# Editing a minibinder against nucleoside 2-deoxyribosyltransferase

The target was a nucleoside 2-deoxyribosyltransferase from the Microgenomates group. Its site comprised a largely hydrophobic helix and the neighbouring loops.

Target sequence: MYIVYLSATEDNQINKPILSVIKKHKHTTINRAFSEQTENKPNHVAQTTKEIKKADGIVVECSTTNFDLGRLLTLSLLQHKPVLLLQMKGKEQDLELGESRLVTKKTYKQDNEDEIEKSLEKFVKIIEKQRLSYRFNLMLSRDINTYLMDQSQVKSISKADYIRTLILQDME

Starting 83-residue minibinder: MDEIERLVEAFARSMAENWDKIFKYIQELEDALGKLSPEEREERIEKYTELLLDAMSKNYDIKNREETREDAREILRLLRRRQ

A model of the two together, with the target as the first chain:
């Protein structure tokens, strides 16, 4: 899957452990870490916006923030992209974004790649679930709804999961 | 200054320093824009785009005002409420 990594710092002590974990899971990773002191390259901002449109998920290191990172986060949320917010312990900010279905908020210790890896694994599950983001409204007869409820109970899955399974079986 | 204009300015500032409020302003802007008829939205969209561009330029924009305008237009396009 295609992951865009955002950070308001170019410090490799912060970025490399996170990028290493993402790459270890064989995700295509676009590193767009930057700092306020880096005068932008004109194409960097426009290219990052286009890459967010194509992304399956956005990982944001937000122990340090700036306007450009906030703008890119906003574009990510408005495009309904799943977002993982990572904050280093001791630098936590109270972000109200934690109530969004799109946002996973986790802390980490700088030298603890296991914490980052666990956070990424949870985030990937959220991404896979949200790849089902094409909304389709279906009115059901009583008989069909009763059957789906019965199958959902027997198989311990949602009605939606059952329908998806039947369609995938028909697609072969 | 109308409600949407005030919200656009607050929203732009939140991207710079008040991240805890970004989601709040997204929701408030979606609600306020949703009260407009489709015709009113079309009539006002360029005004709100220029206002958002100006507010963003106060907080960021060293170069390339046209790329920033495209971002502002995209943000406002995405903020339209959908059923």
């Amino acid at each position: 899957m295609y992951i865009v990594y955002l950070s308001a710092t170019e410090d490799n002590q912060i970025n490399k452990p996170i990028l290493s974990v993402i790459k270890k899971h064989k995700h295509t990773t676009i590193n767009r870490a930057f700092s306020e002191q880096t005068e932008n390259k004109p194409n960097h901002v426009a290219q990052t916006t286009k890459e967010i449109k194509k992304a399956d998920g956005i990982v944001v290191e937000c122990s340090t923030t700036n306007f450009d990172l906030g703008r890119l986060l906003t574009l990510s949320l408005l495009q309904h992209k799943p977002v993982l917010l990572l904050q280093m312990k001791g630098k936590e900010q109270d972000l109200e974004l934690g109530e969004s279905r799109l946002v996973t908020k986790k802390t980490y210790k700088q030298d603890n790649e296991d914490e980052i890896e666990k956070s990424l694994e949870k985030f990937v599950k959220i991404i896979e679930k949200q790849r089902l983001s094409y909304r389709f409204n279906l009115m059901l007869s009583r008989d069909i709804n009763t059957y789906l409820m019965d199958q959902s109970q027997v198989k311990s899955i949602s009605k939606a999961d059952y329908i998806r399974t039947l369609i995938l079986q028909d697609m072969e | 200054m109308d409600e949407i204009e005030r919200l656009v300015e607050a929203f732009a500032r939140s991207m710079a320093e008040n991240w805890d409020k970004i989601f709040k302003y997204i929701q408030e802007l979606e609600d306020a824009l949703g009260k407009l008829s489709p015709e009113e939205r079309e009539e006002r969209i360029e005004k709100y785009t220029e206002l958002l561009l100006d507010a963003m330029s106060k907080n960021y924009d060293i170069k390339n005002r046209e790329e920033t305008r495209e971002d502002a237009r995209e943000i406002l396009r995405l903020l339209r409420r959908r059923q």

All structures and outcomes here were computed, and none was checked by experiment. Each mutant carried edits to the binder and was compared with the parent sequence, the best design up to that point.

## Mutant 1: I75E

Binder I75, in helix 4, lay against target L75 and L78. With glutamate there, the mutant was predicted to bind more weakly and was set aside. It could not be placed reliably, but a charge between two leucines would probably be costly.

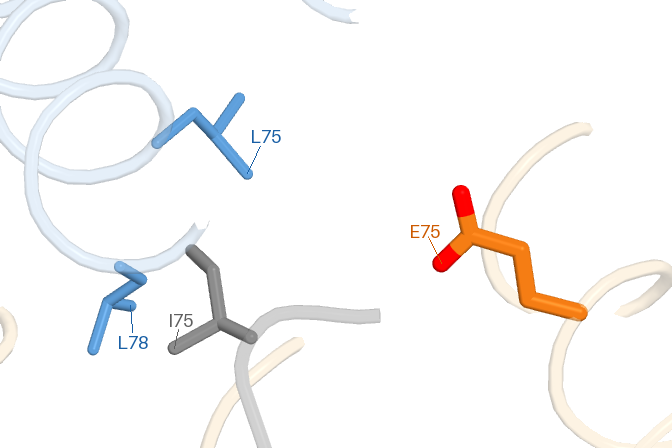
I75E overlaid on the parent's pose near target L75 and L78, with the old side chain gray, the new one orange and target residues blue. These views use one predicted model apiece and draw its polar contacts as dashes; the discussion ignores those that don't recur across predictions.

## Mutant 2: E67R and L78F

In binder helix 4, E67 grazed target P42, while binder L78 met target L78 and Q79. The modelled interaction got much weaker, so the parent sequence stayed. With no trustworthy pose, the charge reversal and the bulkier ring were both possible causes.

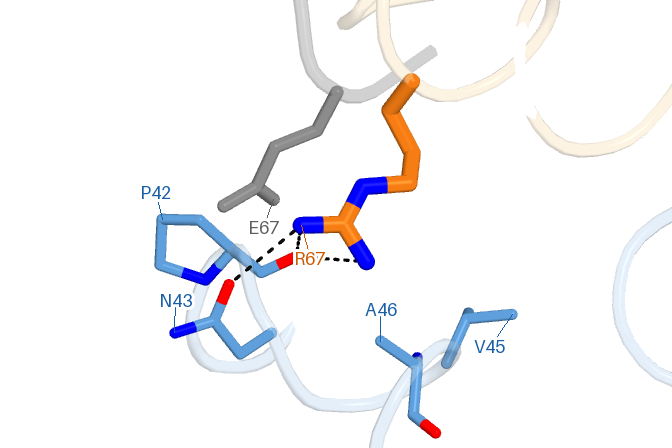
E67R beside target P42, N43, V45 and A46.

## Mutant 3: M15N and Y60W

M15, in binder helix 1, covered target F67, G70, R71 and T74, and binder loop residue Y60 also touched F67. This mutant was predicted to bind far worse and was dropped. Its placement was uncertain. Short, polar asparagine may have covered the helix poorly, or tryptophan may have crowded it.

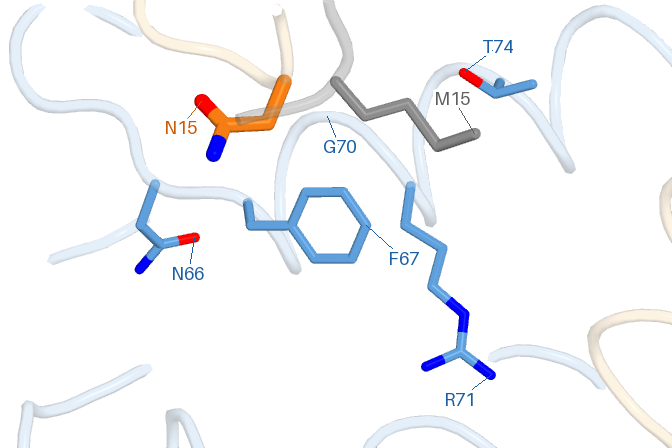
M15N with target F67, G70, R71 and T74.

## Mutant 4: Y60H and I62V

Both edits shrank binder loop residues: Y60 rested on target F67, and I62 had no consistent partner. The mutant was predicted to bind more tightly and became the parent sequence. H60 still met target F67 and V62 remained free, so the contacts did not explain the gain.

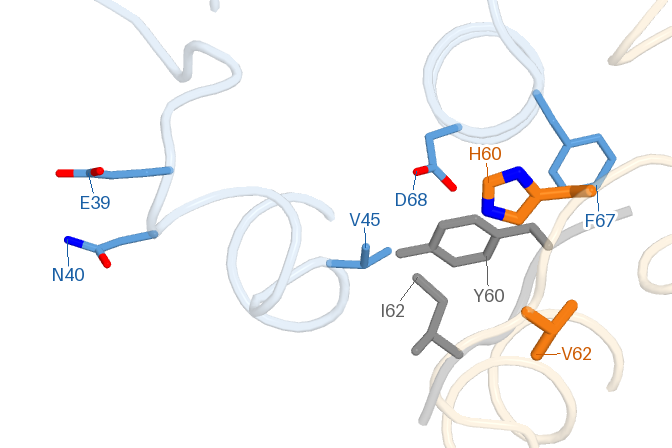
Y60H and I62V near target E39, N40, V45, F67 and D68.

## Mutant 5: T68V

T68, in binder helix 4, made no lasting contact with the target. Swapping its hydroxyl for a methyl left predicted binding about the same, and the edit was not kept. Valine only brushed target R71. Elsewhere, binder F23 gained hydrophobic contacts while binder I22 lost target T74.

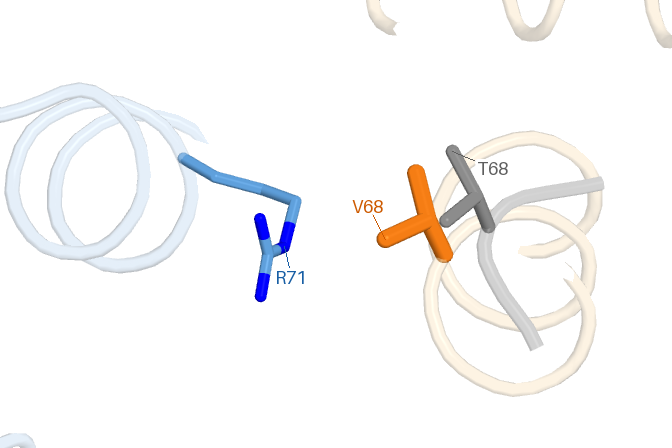
T68V next to target R71.

## Mutant 6: D20E and L78F

Binder loop residue D20 lay against target E96, and binder L78 against target L78. Predicted binding was much weaker, and both edits were discarded. E20 merely skimmed target D94, L97 and G98, while F78 met target L78 and Q79. A longer acid may have suited the acidic loop poorly, although L78F had now appeared in two large losses.

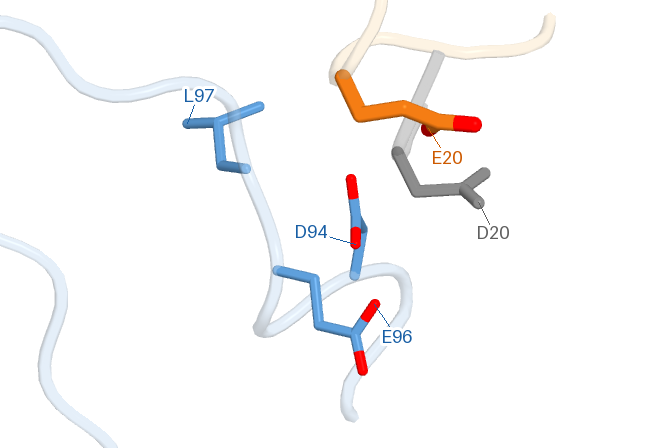
D20E beside target D94, E96 and L97.

## Mutant 7: A16G

A16, in the loop after binder helix 1, touched target F67. With glycine, the modelled interaction got stronger, and the edit was carried forward. The G16 backbone formed a hydrogen bond to target T65, perhaps because glycine allows conformations that alanine resists. Binder D71 and E74 also reached target L75, and E74 formed a salt bridge with target K53.

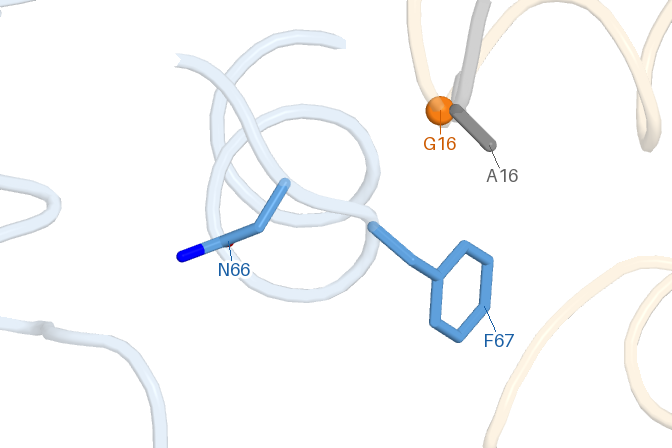
A16G near target N66 and F67.

## Mutant 8: F23I and I75M

F23, in binder helix 2, contacted target S100, and binder I75 covered target T74, L75 and L78. Predicted to bind better, this mutant became the parent sequence. I23 met target L97, and M75 added target R71 to the earlier contacts, although the G16 hydrogen bond disappeared. Flexible methionine plausibly followed the helix surface while staying nonpolar, unlike glutamate, but neither edit was tested alone.

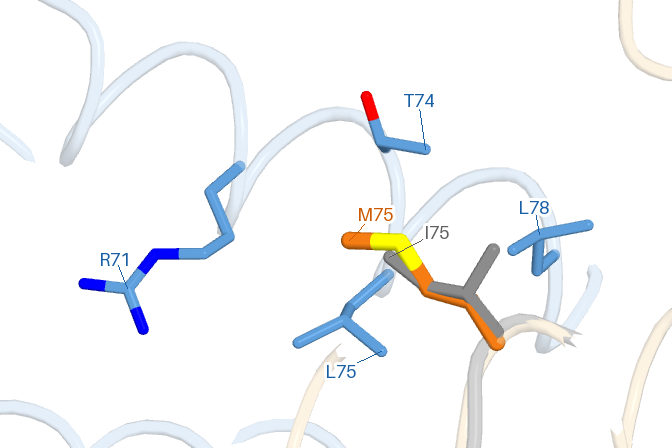
I75M with target R71, T74, L75 and L78.

## Mutant 9: E67N and L79A

Binder E67 now formed a hydrogen bond to the backbone of target N43, and binder L79 leaned on target L78. The mutant was predicted to bind far more weakly and was rejected. No dependable pose emerged; shortening either side chain could have removed support from helix 4.

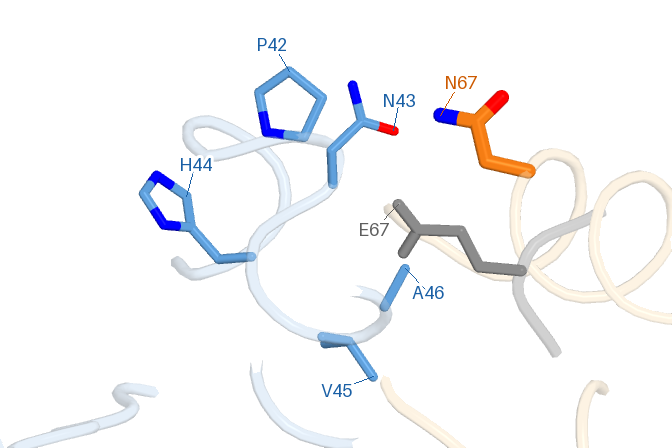
E67N overlaid on the parent's pose beside target P42 to A46.

## Mutant 10: F11Y and V62S

F11, in binder helix 1, sat on target T74, while binder V62 grazed target F67. The modelled interaction got much weaker, leaving the parent sequence in place. Y11 still touched target T74, but binder M75 no longer did, and S62 had no stable partner. Either new hydroxyl may have been unwelcome in nonpolar surroundings.

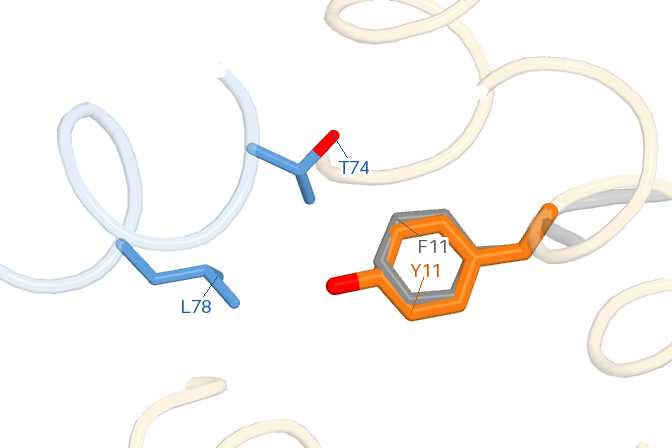
F11Y near target T74 and L78.

## Mutant 11: M15I

Binder M15 spanned target F67 and T74. The isoleucine mutant was predicted to bind about equally well and was not adopted. I15 kept target F67 and traded T74 for G70 and R71. New backbone hydrogen bonds nearby may have balanced the packing lost by binder D20 and I22.

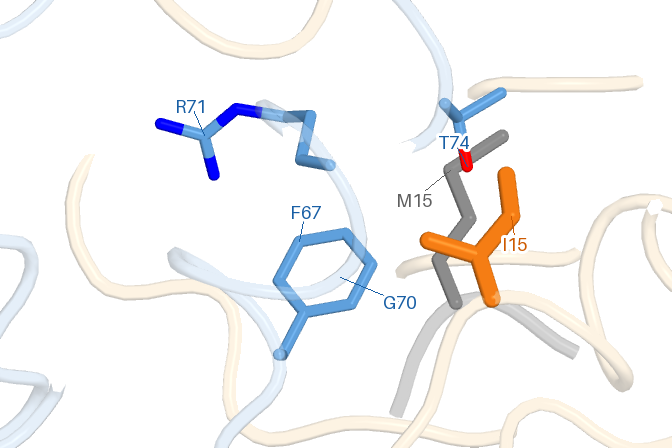
M15I against target F67, G70, R71 and T74.

## Mutant 12: I23N

Binder I23 rested on target L97. Asparagine left the modelled interaction essentially unchanged, so isoleucine stayed. N23 still touched target L97 and formed a hydrogen bond to its backbone, which perhaps compensated for the lost hydrophobic surface.

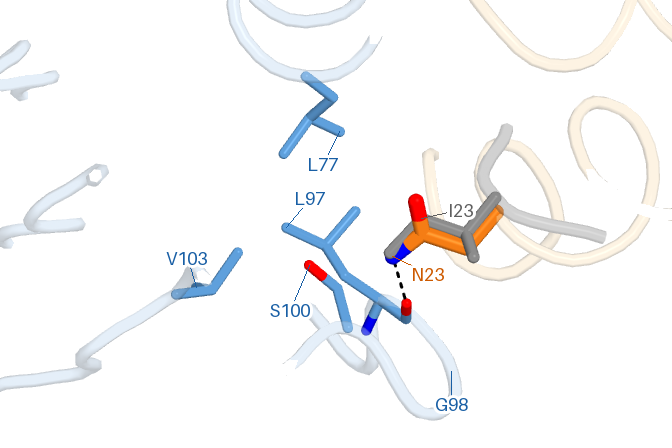
I23N among target L77, L97, G98, S100 and V103.

## Mutant 13: W19F and V62F

Binder loop residue W19 nestled among target C62, T65, L69, G70, L73 and L95, while binder V62 just reached target F67. This mutant was predicted to bind worse and was not retained. F19 lost target L95, whereas F62 settled against target F67 and R71. The smaller ring at 19 probably filled its pocket less well, though added bulk at 62 could also have shifted the binder.

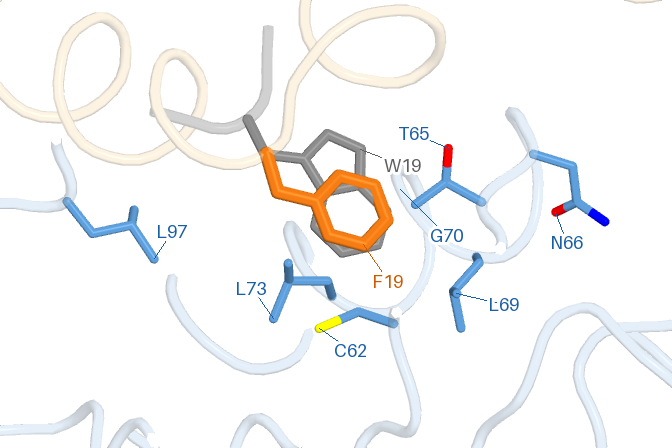
W19F among target C62, T65, L69, G70 and L73.

## Mutant 14: I23M and E67W

Binder I23 touched target L97, and binder E67 bonded to the backbone of target N43. Much weaker binding was predicted, and neither edit was kept. The pose was unresolved, but tryptophan could not have accepted a hydrogen bond as glutamate did. Since position 23 had tolerated other side chains, E67W seemed the likelier cause.

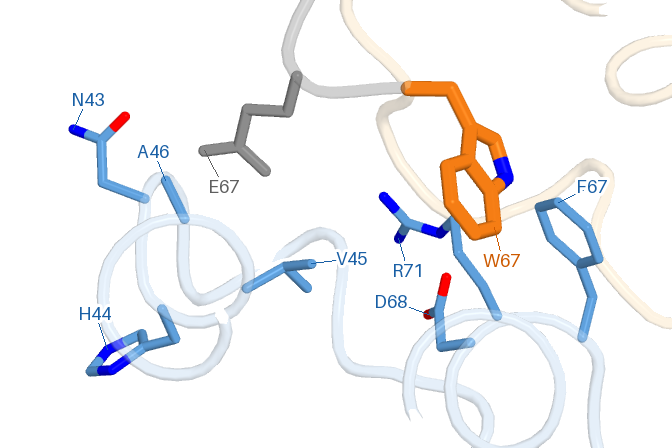
E67W overlaid on the parent's pose near target N43, V45, F67 and R71.

## Mutant 15: D20N and T68V

Binder D20 lay against target E96, and binder T68 now touched target F67. The mutant was predicted to bind more tightly, and both edits entered the parent sequence. N20 formed hydrogen bonds to the backbone of target D94 and E96 and contacted L95 and E96. V68 met target F67 and R71, and binder E17 gained a backbone hydrogen bond to target T65.

A neutral amide can donate hydrogen bonds and escapes charge repulsion, which probably suited this acidic loop better than aspartate or glutamate. T68V alone had made little difference, pointing to D20N, although that test used an earlier parent sequence.

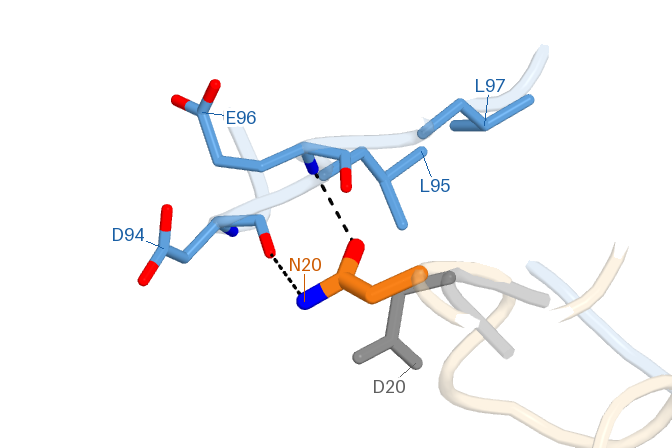
D20N beside target D94, L95, E96 and L97.

## Mutant 16: D61N

Binder loop residue D61 had no regular contact with the target. The modelled interaction held steady with asparagine, and the edit was left out. N61 also found no partner, suggesting that charge mattered little here.

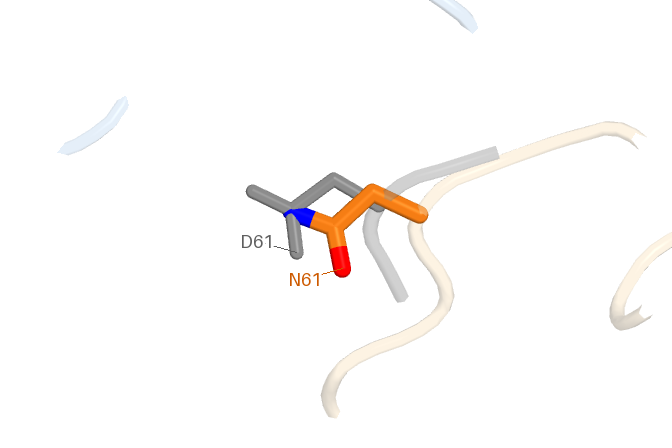
D61N, with no target residue near enough to draw.

## Mutant 17: F11E and V68K

Binder F11 covered target T74, and binder V68 touched target F67 and R71. The mutant was predicted to bind far worse and was discarded. Its pose was unreliable, but glutamate may have disrupted nonpolar packing, and lysine may have been repelled by target R71.

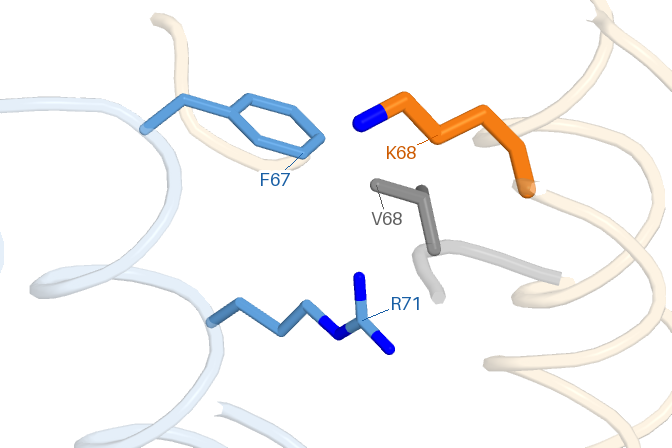
V68K near target F67 and R71.

## The final design

Mutant 15 was the best overall and was predicted to bind far better than the starting design, with a confidently modelled interface. It carried A16G, D20N, F23I, Y60H, I62V, T68V and I75M.

Final sequence: MDEIERLVEAFARSMGENWNKIIKYIQELEDALGKLSPEEREERIEKYTELLLDAMSKNHDVKNREEVREDAREMLRLLRRRQ

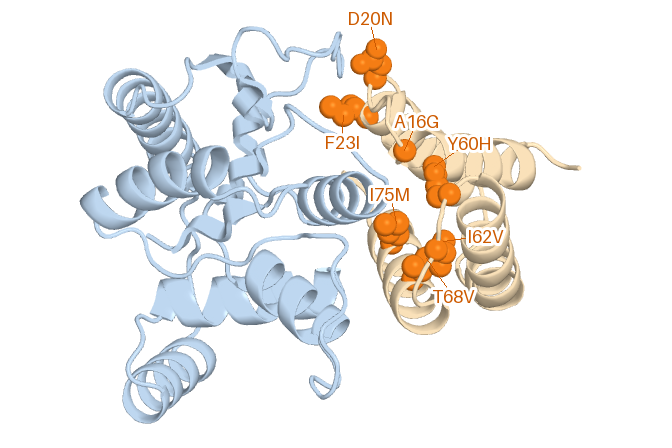
The final complex, with the target pale blue, the binder pale orange and side chains that differ from the start as orange spheres.

## What the target wanted from a binder

The predictions favored hydrophobic cover along the target helix from F67 to L78, supplied by binder F11, M15, I22, I26, M56, V68, M75, L78 and L79. Binder D71 added a salt bridge to target R71, and a large aromatic at binder position 19 reached target L95. Beside the target loops, the predictions favored glycine at binder position 16 and, apparently, a neutral hydrogen bond donor at 20. Binder position 15 tolerated isoleucine, and 23 and 61 tolerated asparagine.

The predictions disfavored an acid at binder position 75. They also went against mutants that made binder position 11 or 15 more polar, put lysine at 68, shrank 19 or 79, enlarged 78, or replaced E67. Those edits all came in pairs, so each individual warning remained tentative.